The target is a DUF1476 domain-containing protein from an unclassified Hyphomicrobiales bacterium. The site is made of helices and neighbouring loops, where hydrophobic side chains lie among acidic ones.

Target sequence: MTTFDKREEGFEAKFAHDEELHFMCLARRNKLLAAWASGLMEQAGSPAESYAESLLVPDYLGKADDRLVLKVVADLKAKGIERSPQDVLGQMRDLLAKAITDIEAGR

The binder is a nanobody, starting from: EVQLVESGGGLVQPGGSLTLSCAASGFTFSSFFMAWYRQAPGKKRELVAYIALGGSFMYMKSVKGRFTISRDNAKNSVYLQMNSLRAEDTAVYYCAAFSYISGQYYWGQGTLVTVSS

A model of the two together, with the target as the first chain:
């Protein structure tokens, strides 16, 4: 049983629902991205949680993929970890696919 | 003209509760994500919580379990229920609206919350 089953809507509500679902997938993706980057930076606990929060602000949850890629590249570089923007973007695409699968499965 | 007007701030003792309200006008409220931010003296403005169009929400870890965000589209209003308040919750609290599609932000003037014995 999922909470999404409780919503029925016309044109404007359907559009808002579709937009919210996409927003939820991006938020999940950014959480997964933060976990991946924290693993590379060898951080856990509060530092990892703070990092995840920094990627979950609205500035990184819309049409913000370029800004997000540059932020993650810079954050990794500050810890001496080199990843190209293309590598991070590729990771973001893979994690979005996982986020969509997780959300559709009720996870 | 877009307006976000916060209210409900004040002085409260540790462990106490407070409800912040934000009345919005000048835009299609139901099409915007709503958020509460706060700024303590000498610190950067930080996200507290947001609530999306369909009611999905996110809380920063420091307030999870103590604060509740909600919205009432019929009243063009967003609320922040703050329970179990602590001294570190002392800040100016700002209501914000943002559009997922355009990336546009609107900001309120802020309401002061002071948690002190």
């Amino acid at each position: 049983m999922t909470t999404f089953d409780k919503r029925e809507e016309g044109f404007e509500a359907k559009f808002a629902h579709d937009e919210e679902l996409h927003f939820m997938c991006l938020a999940r993706r950014n959480k997964l991205l933060a976990a991946w980057a924290s693993g590379l930076m060898e951080q856990a606990g509060s530092p990892a949680e703070s990092y995840a929060e920094s990627l979950l602000v609205p500035d990184y949850l819309g049409k913000a993929d370029d800004r997000l890629v540059l932020k993650v590249v810079a954050d990794l570089k500050a810890k001496g970890i080199e990843r190209s923007p293309q590598d991070v973007l590729g990771q973001m695409r893979d994690l979005l696919a996982k986020a969509i699968t997780d959300i559709e499965a009720g996870r | 003209e877009v307006q976000l007007v916060e209210s409900g701030g004040g002085l409260v003792q540790p462990g106490g509760s407070l409800t912040l309200s934000c009345a919005a006008s000048g835009f299609t409220f139901s099409s915007f994500f709503m958020a509460w931010y706060r700024q303590a003296p000498g610190k950067k403005r930080e996200l507290v919580a947001y609530i999306a169009l369909g009611g999905s929400f996110m809380y920063m870890k420091s307030v999870k379990g103590r604060f509740t965000i909600s919205r009432d589209n019929a009243k063009n209003s967003v609320y922040l229920q703050m329970n179990s308040l602590r001294a570190e919750d002392t800040a100016v609290y700002y209501c914000a609206a943002f559009s997922y599609i355009s990336g546009q932000y609107y900001w309120g003037q802020g309401t002061l919350v002071t948690v002190s014995s």

Structures and outcomes alike are computed, not measured: each variant is judged by the interface in its predicted complex. Residues are numbered sequentially along each chain, not by an antibody scheme. Every step mutates the reference, the best design so far, and residues belong to the binder unless marked as the target's.

Q: In CDR2, Gly54 and Ser56 make backbone hydrogen bonds to target Glu20, and the serine also bonds through its side chain. What does p.Gly54Arg/p.Ser56Gly do?

A: The variant ranks about level, so the start remains the reference. The backbone bonds persist, and Arg54 lies against target Glu20, perhaps making up for the lost hydroxyl.

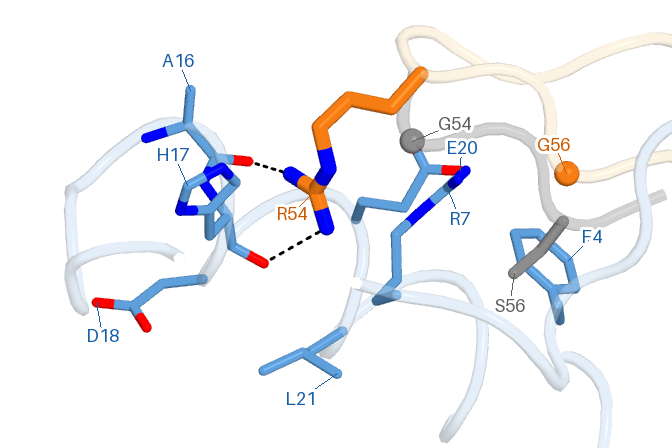
Mutations p.Gly54Arg/p.Ser56Gly near target Asp18 and Glu20, with old side chains gray, new ones orange and target residues blue. Throughout, dashed lines are the polar contacts of just the one model drawn; the description keeps to bonds found in a majority of the models.

Q: How does p.Gly54Phe fare, replacing the same glycine beside target Glu20?

A: It ranks lower, and the complex cannot be modelled reliably. A rigid, nonpolar ring may suit these acidic surroundings less than a flexible arginine does.

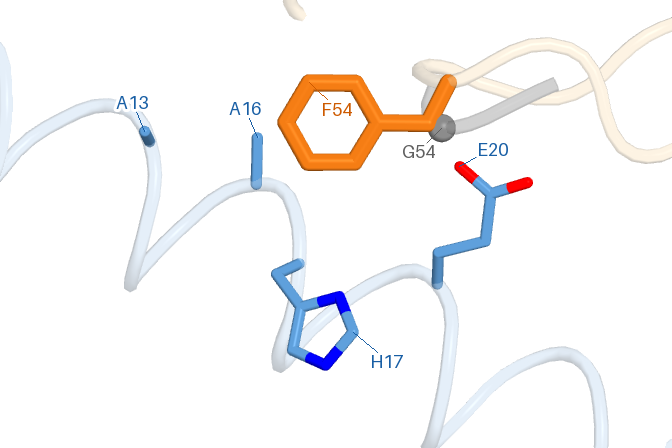
Mutation p.Gly54Phe near target His17 and Glu20.

Q: Phe33 in CDR1 rests against target Phe23. What follows from enlarging its ring with p.Phe33Trp?

A: The design ranks lower, with no dependable placement on the target. Tryptophan may be too broad for this aromatic contact.

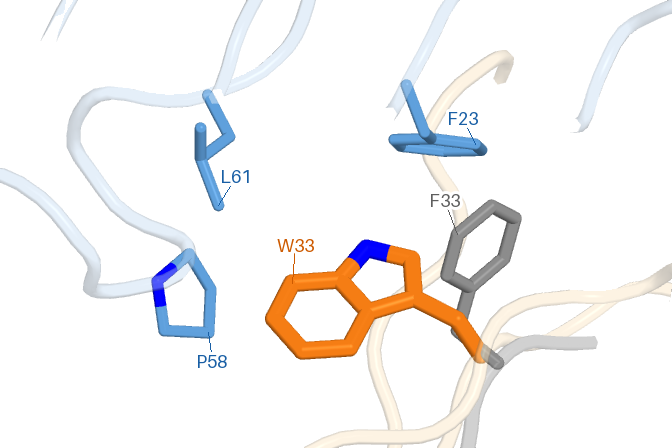
Mutation p.Phe33Trp with target Phe23, Pro58 and Leu61.

Q: In CDR2, Tyr50 touches target Phe23, Pro58 and Leu61, while Leu53 touches target Ala16 and Glu19 and makes a backbone bond to target Glu20. What about p.Tyr50Phe/p.Leu53Tyr?

A: This pair ranks lower and leaves the binding geometry uncertain. Either the hydroxyl removed at 50 or the bulk added at 53 could be responsible.

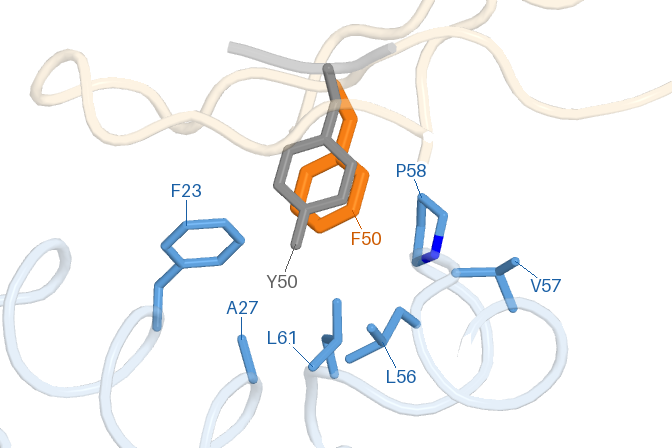
Mutation p.Tyr50Phe among target Phe23, Leu56, Pro58 and Leu61.

Q: Phe98 in CDR3 lies against target Pro58. How does p.Gly54Leu/p.Phe98Met compare, changing it along with the glycine bonded to target Glu20?

A: It ranks lower, and its contacts cannot be trusted. Leucine may share phenylalanine's difficulty at 54, or methionine may cover the proline less well than a flat ring.

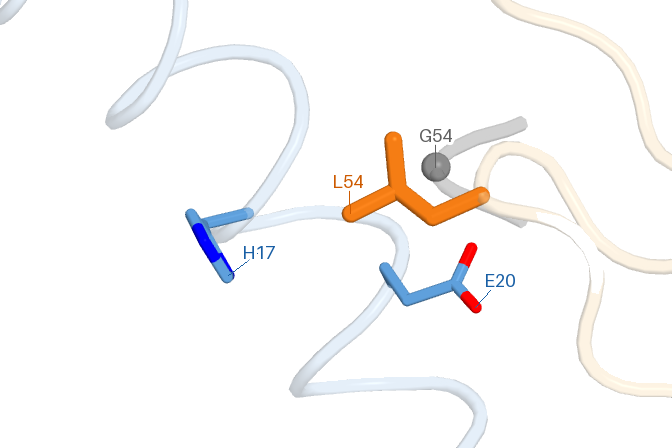
Mutation p.Gly54Leu beside target His17 and Glu20.

Q: Leu53 meets target Ala16 and Glu19, and Phe98 meets target Pro58. Where does p.Leu53Lys/p.Phe98Ile land?

A: Lower than the reference, without a convincing complex. Lysine near glutamates looks attractive, but any benefit may be outweighed by lost packing at either position.

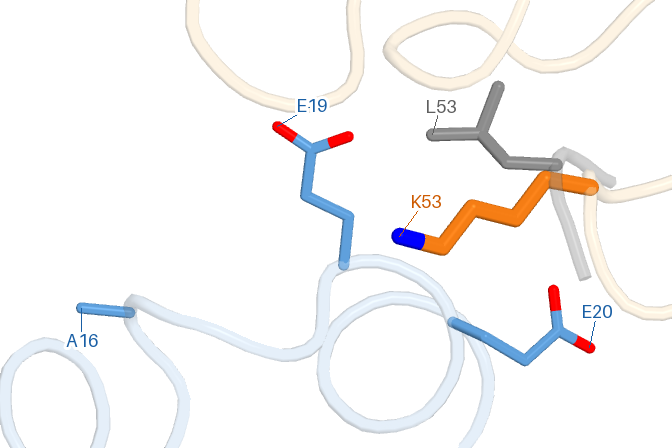
Mutation p.Leu53Lys near target Ala16, Glu19 and Glu20.

Q: Met58 in CDR2 contacts target Leu56, and Phe33 contacts target Phe23. What happens with p.Phe33Met/p.Met58Gln?

A: The result ranks lower, and its arrangement is unresolved. Losing an aromatic ring and putting a polar amide beside leucine could each disturb hydrophobic packing.

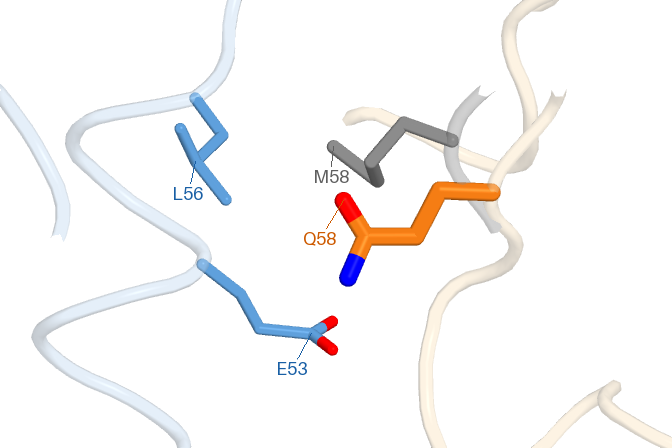
Mutation p.Met58Gln beside target Glu53 and Leu56.

Q: Ile101 in CDR3 leans on target Glu19, while Tyr50 spans target Phe23, Pro58 and Leu61. What does p.Tyr50Leu/p.Ile101His bring?

A: A lower rank, with no reliable structure to inspect. Leucine probably cannot reach as far as tyrosine, though this step cannot separate that from the histidine's effect.

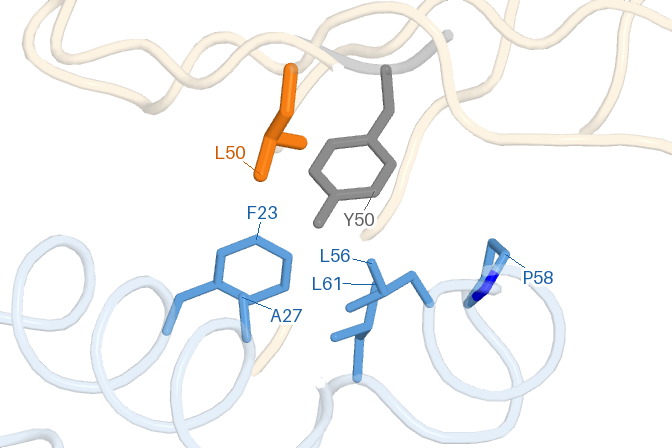
Mutation p.Tyr50Leu with target Phe23, Pro58 and Leu61.

Q: The mutation p.Phe33Tyr adds a hydroxyl to the ring facing target Phe23. Does it matter?

A: Yes, the variant ranks lower, and its placement is doubtful. Together with the tryptophan result, this suggests little tolerance for extra size or polarity here.

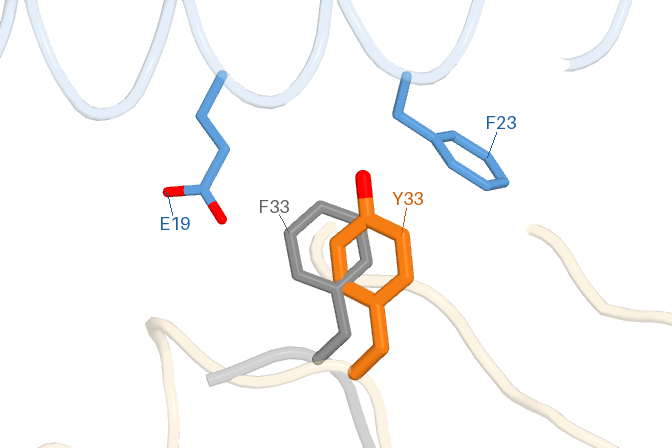
Mutation p.Phe33Tyr near target Glu19 and Phe23.

Q: What does p.Ser56Gly do alone, removing the side chain that hydrogen-bonds to target Glu20?

A: It ranks lower and yields no trustworthy model. The hydroxyl, or serine's more restrained backbone, seems useful. Since the same mutation ranks level when paired with Arg54, that arginine probably compensates.

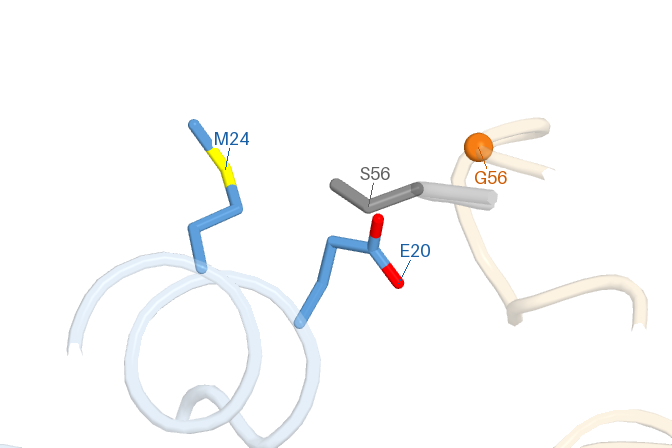
Mutation p.Ser56Gly beside target Glu20 and Met24.

Q: And p.Ser56Lys, which offers target Glu20 a positive charge in place of that hydroxyl?

A: Lysine ranks lower, with a geometry too uncertain to establish a salt bridge. Its long chain may overshoot a partner that serine reaches neatly.

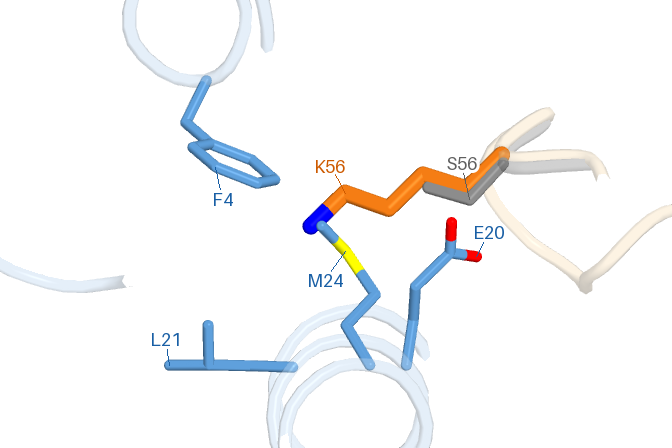
Mutation p.Ser56Lys overlaid on the reference pose, near target Glu20, Leu21 and Met24.

Q: Arginine can pair with a carboxylate through its flat guanidinium group. How does p.Ser56Arg compare with serine's bond to target Glu20?

A: It also ranks lower, and no clear binding mode emerges. The substitutions at 56 suggest that a short polar side chain matters more than charge.

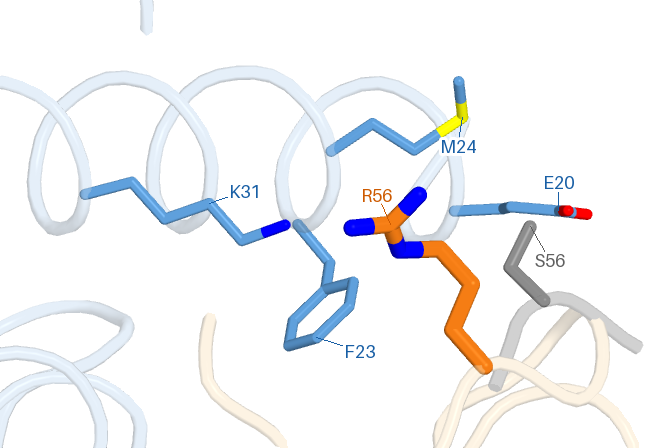
Mutation p.Ser56Arg with target Glu20, Phe23 and Met24.

Q: Ala52 in CDR2 sets its methyl group against target Phe23. What comes of p.Ala52Phe?

A: The rank is lower, and the nanobody has no well-defined position. Alanine likely fills a space too tight for a ring.

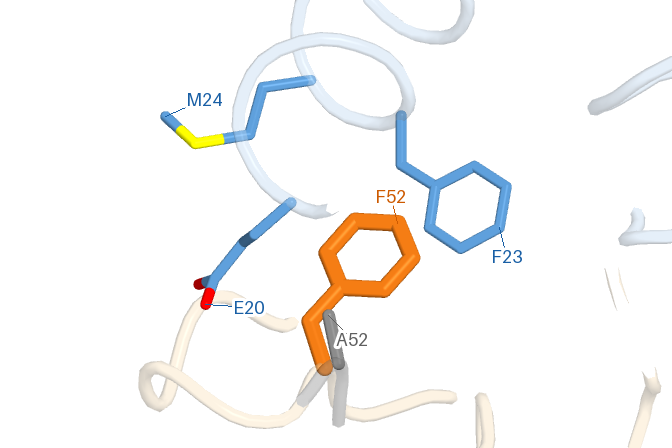
Mutation p.Ala52Phe near target Glu20, Phe23 and Met24.

Q: Gly54 bonds to target Glu20, and Ile101 touches target Glu19. What is the effect of p.Gly54Arg/p.Ile101Arg?

A: This design ranks far higher and becomes the reference, carrying both arginines forward. Arg54 keeps the backbone bond, rests on target Glu20 and forms a salt bridge with target Asp18. Arg101 bridges to target Glu12 and Glu19 and lies against target Glu19 and His22.

Nearby, Ala52 gains contact with target Glu20, and Ser56 with target Phe23. Tyr100 gains a hydrogen bond to the backbone of target Phe23 but leaves target Leu26, and framework Leu47 leaves target Pro58. Matching the acidic patch with long, positive side chains probably explains the gain, though neither mutation can be credited alone.

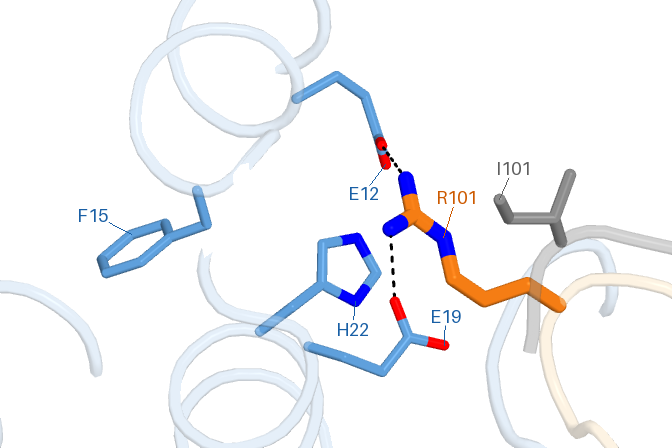
Mutation p.Ile101Arg among target Glu12, Glu19 and His22.

Q: Arg101 now pairs with target Glu12 and Glu19, while Tyr105 in CDR3 only grazes target Pro58. How does p.Arg101Lys/p.Tyr105Trp fare?

A: It ranks far lower, with no credible docking arrangement. Lysine keeps the charge but may lack arginine's reach and bonding geometry, or tryptophan may crowd the loop.

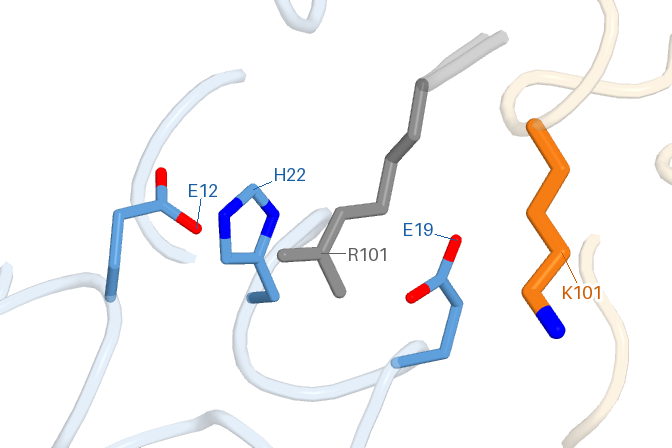
Mutation p.Arg101Lys overlaid on the reference pose, near target Glu12, Glu19 and His22.

Q: Met58 lies against target Leu56. What happens when p.Met58Ile puts a branched hydrophobic side chain there?

A: The variant ranks higher and takes over as the reference. Ile58 touches target Phe23 as well as target Leu56, and Tyr50 picks up contact with target Leu61. Meanwhile Ala52 parts from target Glu20, Leu53 from target Glu19, and Arg101 from target Glu12. A closer fit to the hydrophobic patch plausibly outweighs those losses.

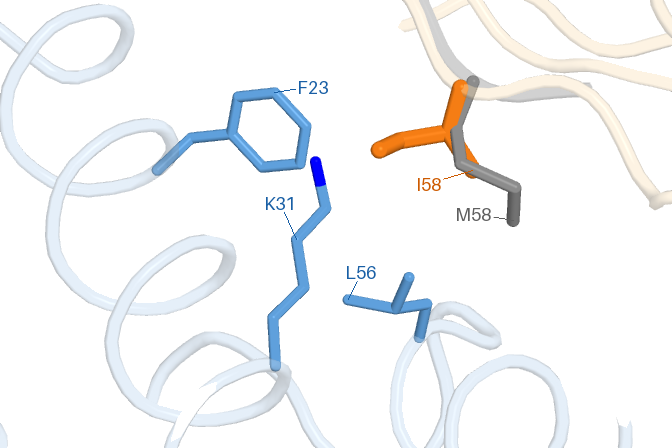
Mutation p.Met58Ile with target Phe23, Lys31 and Leu56.

Q: Tyr50 now covers target Phe23, Pro58 and Leu61 and hydrogen-bonds to the backbone of target Leu56, while Leu53 retains its backbone bond to target Glu20. What about p.Tyr50Phe/p.Leu53His?

A: The pair ranks far lower. Phe50 keeps target Phe23 and Pro58 but loses the hydrogen bond and target Leu61, and framework Lys61 loses its bond to target Ser46. His53 adds a hydrogen bond to target Glu19, and some packing is gained elsewhere. The missing hydroxyl is a reasonable suspect, since both variants with Phe50 rank lower, but both also alter position 53.

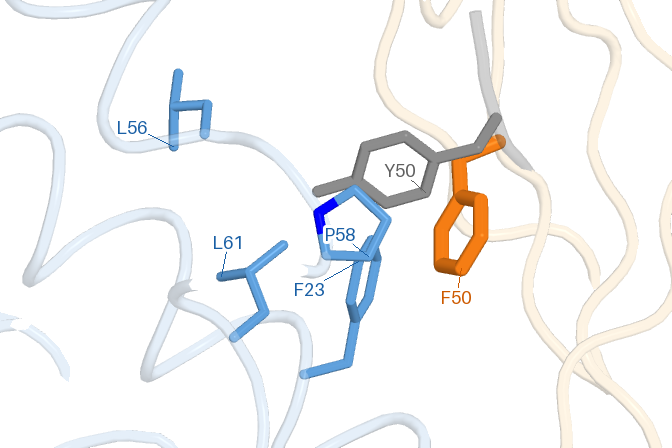
Mutation p.Tyr50Phe beside target Phe23, Leu56, Pro58 and Leu61.

Q: In CDR1, Ser31 just brushes target Glu19, and Phe33 still meets target Phe23. Where does p.Ser31Pro/p.Phe33Ser rank?

A: Far lower, and the predicted contacts are too uncertain to read. Serine cannot supply a ring's packing surface, and proline may also bend the loop.

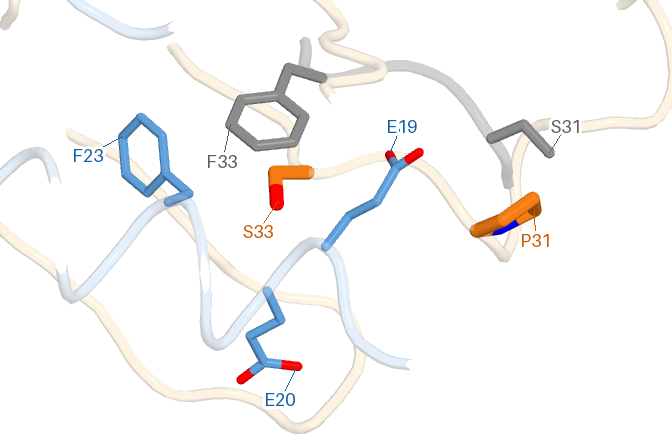
Mutations p.Ser31Pro/p.Phe33Ser near target Glu19, Glu20 and Phe23.

Q: Tyr100 in CDR3 touches target Glu19, His22, Phe23 and Gly62, hydrogen-bonding to that histidine and to the phenylalanine's backbone. What does p.Tyr100Pro do?

A: It ranks far lower, leaving no dependable picture of the interface. Proline lacks both the aromatic ring and the hydroxyl, so it probably removes an anchor while constraining the backbone.

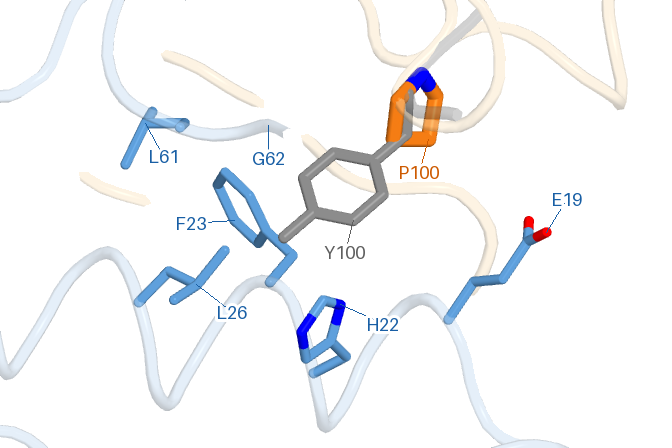
Mutation p.Tyr100Pro among target Glu19, His22, Phe23 and Gly62.

The best design overall carries p.Gly54Arg/p.Met58Ile/p.Ile101Arg. It ranks far higher than the start, and its interface is predicted with moderate confidence.

Final sequence: EVQLVESGGGLVQPGGSLTLSCAASGFTFSSFFMAWYRQAPGKKRELVAYIALRGSFIYMKSVKGRFTISRDNAKNSVYLQMNSLRAEDTAVYYCAAFSYRSGQYYWGQGTLVTVSS

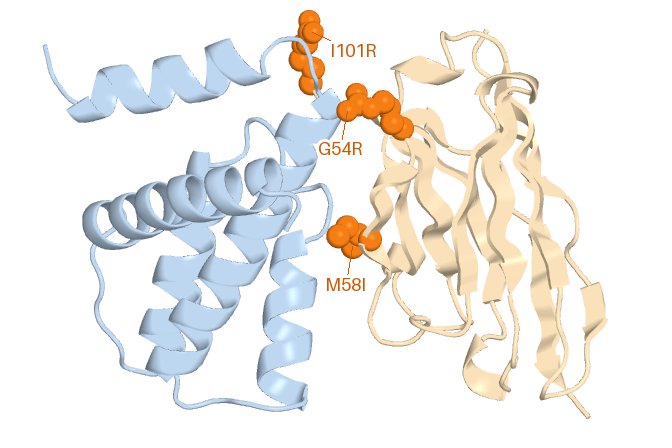
The whole final complex, with the target pale blue, the binder pale orange and the side chains of p.Gly54Arg/p.Met58Ile/p.Ile101Arg as orange spheres.

The predictions favor a binder that closely surrounds target Phe23, using phenylalanine at 33, tyrosines at 50 and 100, a small alanine at 52 and a branched isoleucine at 58. The tyrosines supply hydrogen bonds as well as packing, while Leu47 and Phe98 extend the hydrophobic surface over target Val57 and Pro58.

At the acidic edge, they favor arginines at 54 and 101 together, facing target Asp18 and Glu19, with Ser56 and the CDR2 backbone holding target Glu20. Framework Met60 contacts target Glu53, and Lys61 pairs with target Glu49, though no step tests either.

They disfavor bulk at 52, a large nonpolar residue at 54, long positive side chains at 56, proline at 100 and the replacements tried at 33. Changes at 50, 53 and 98 also accompany lower ranks, but only in paired mutations, so their separate costs remain uncertain.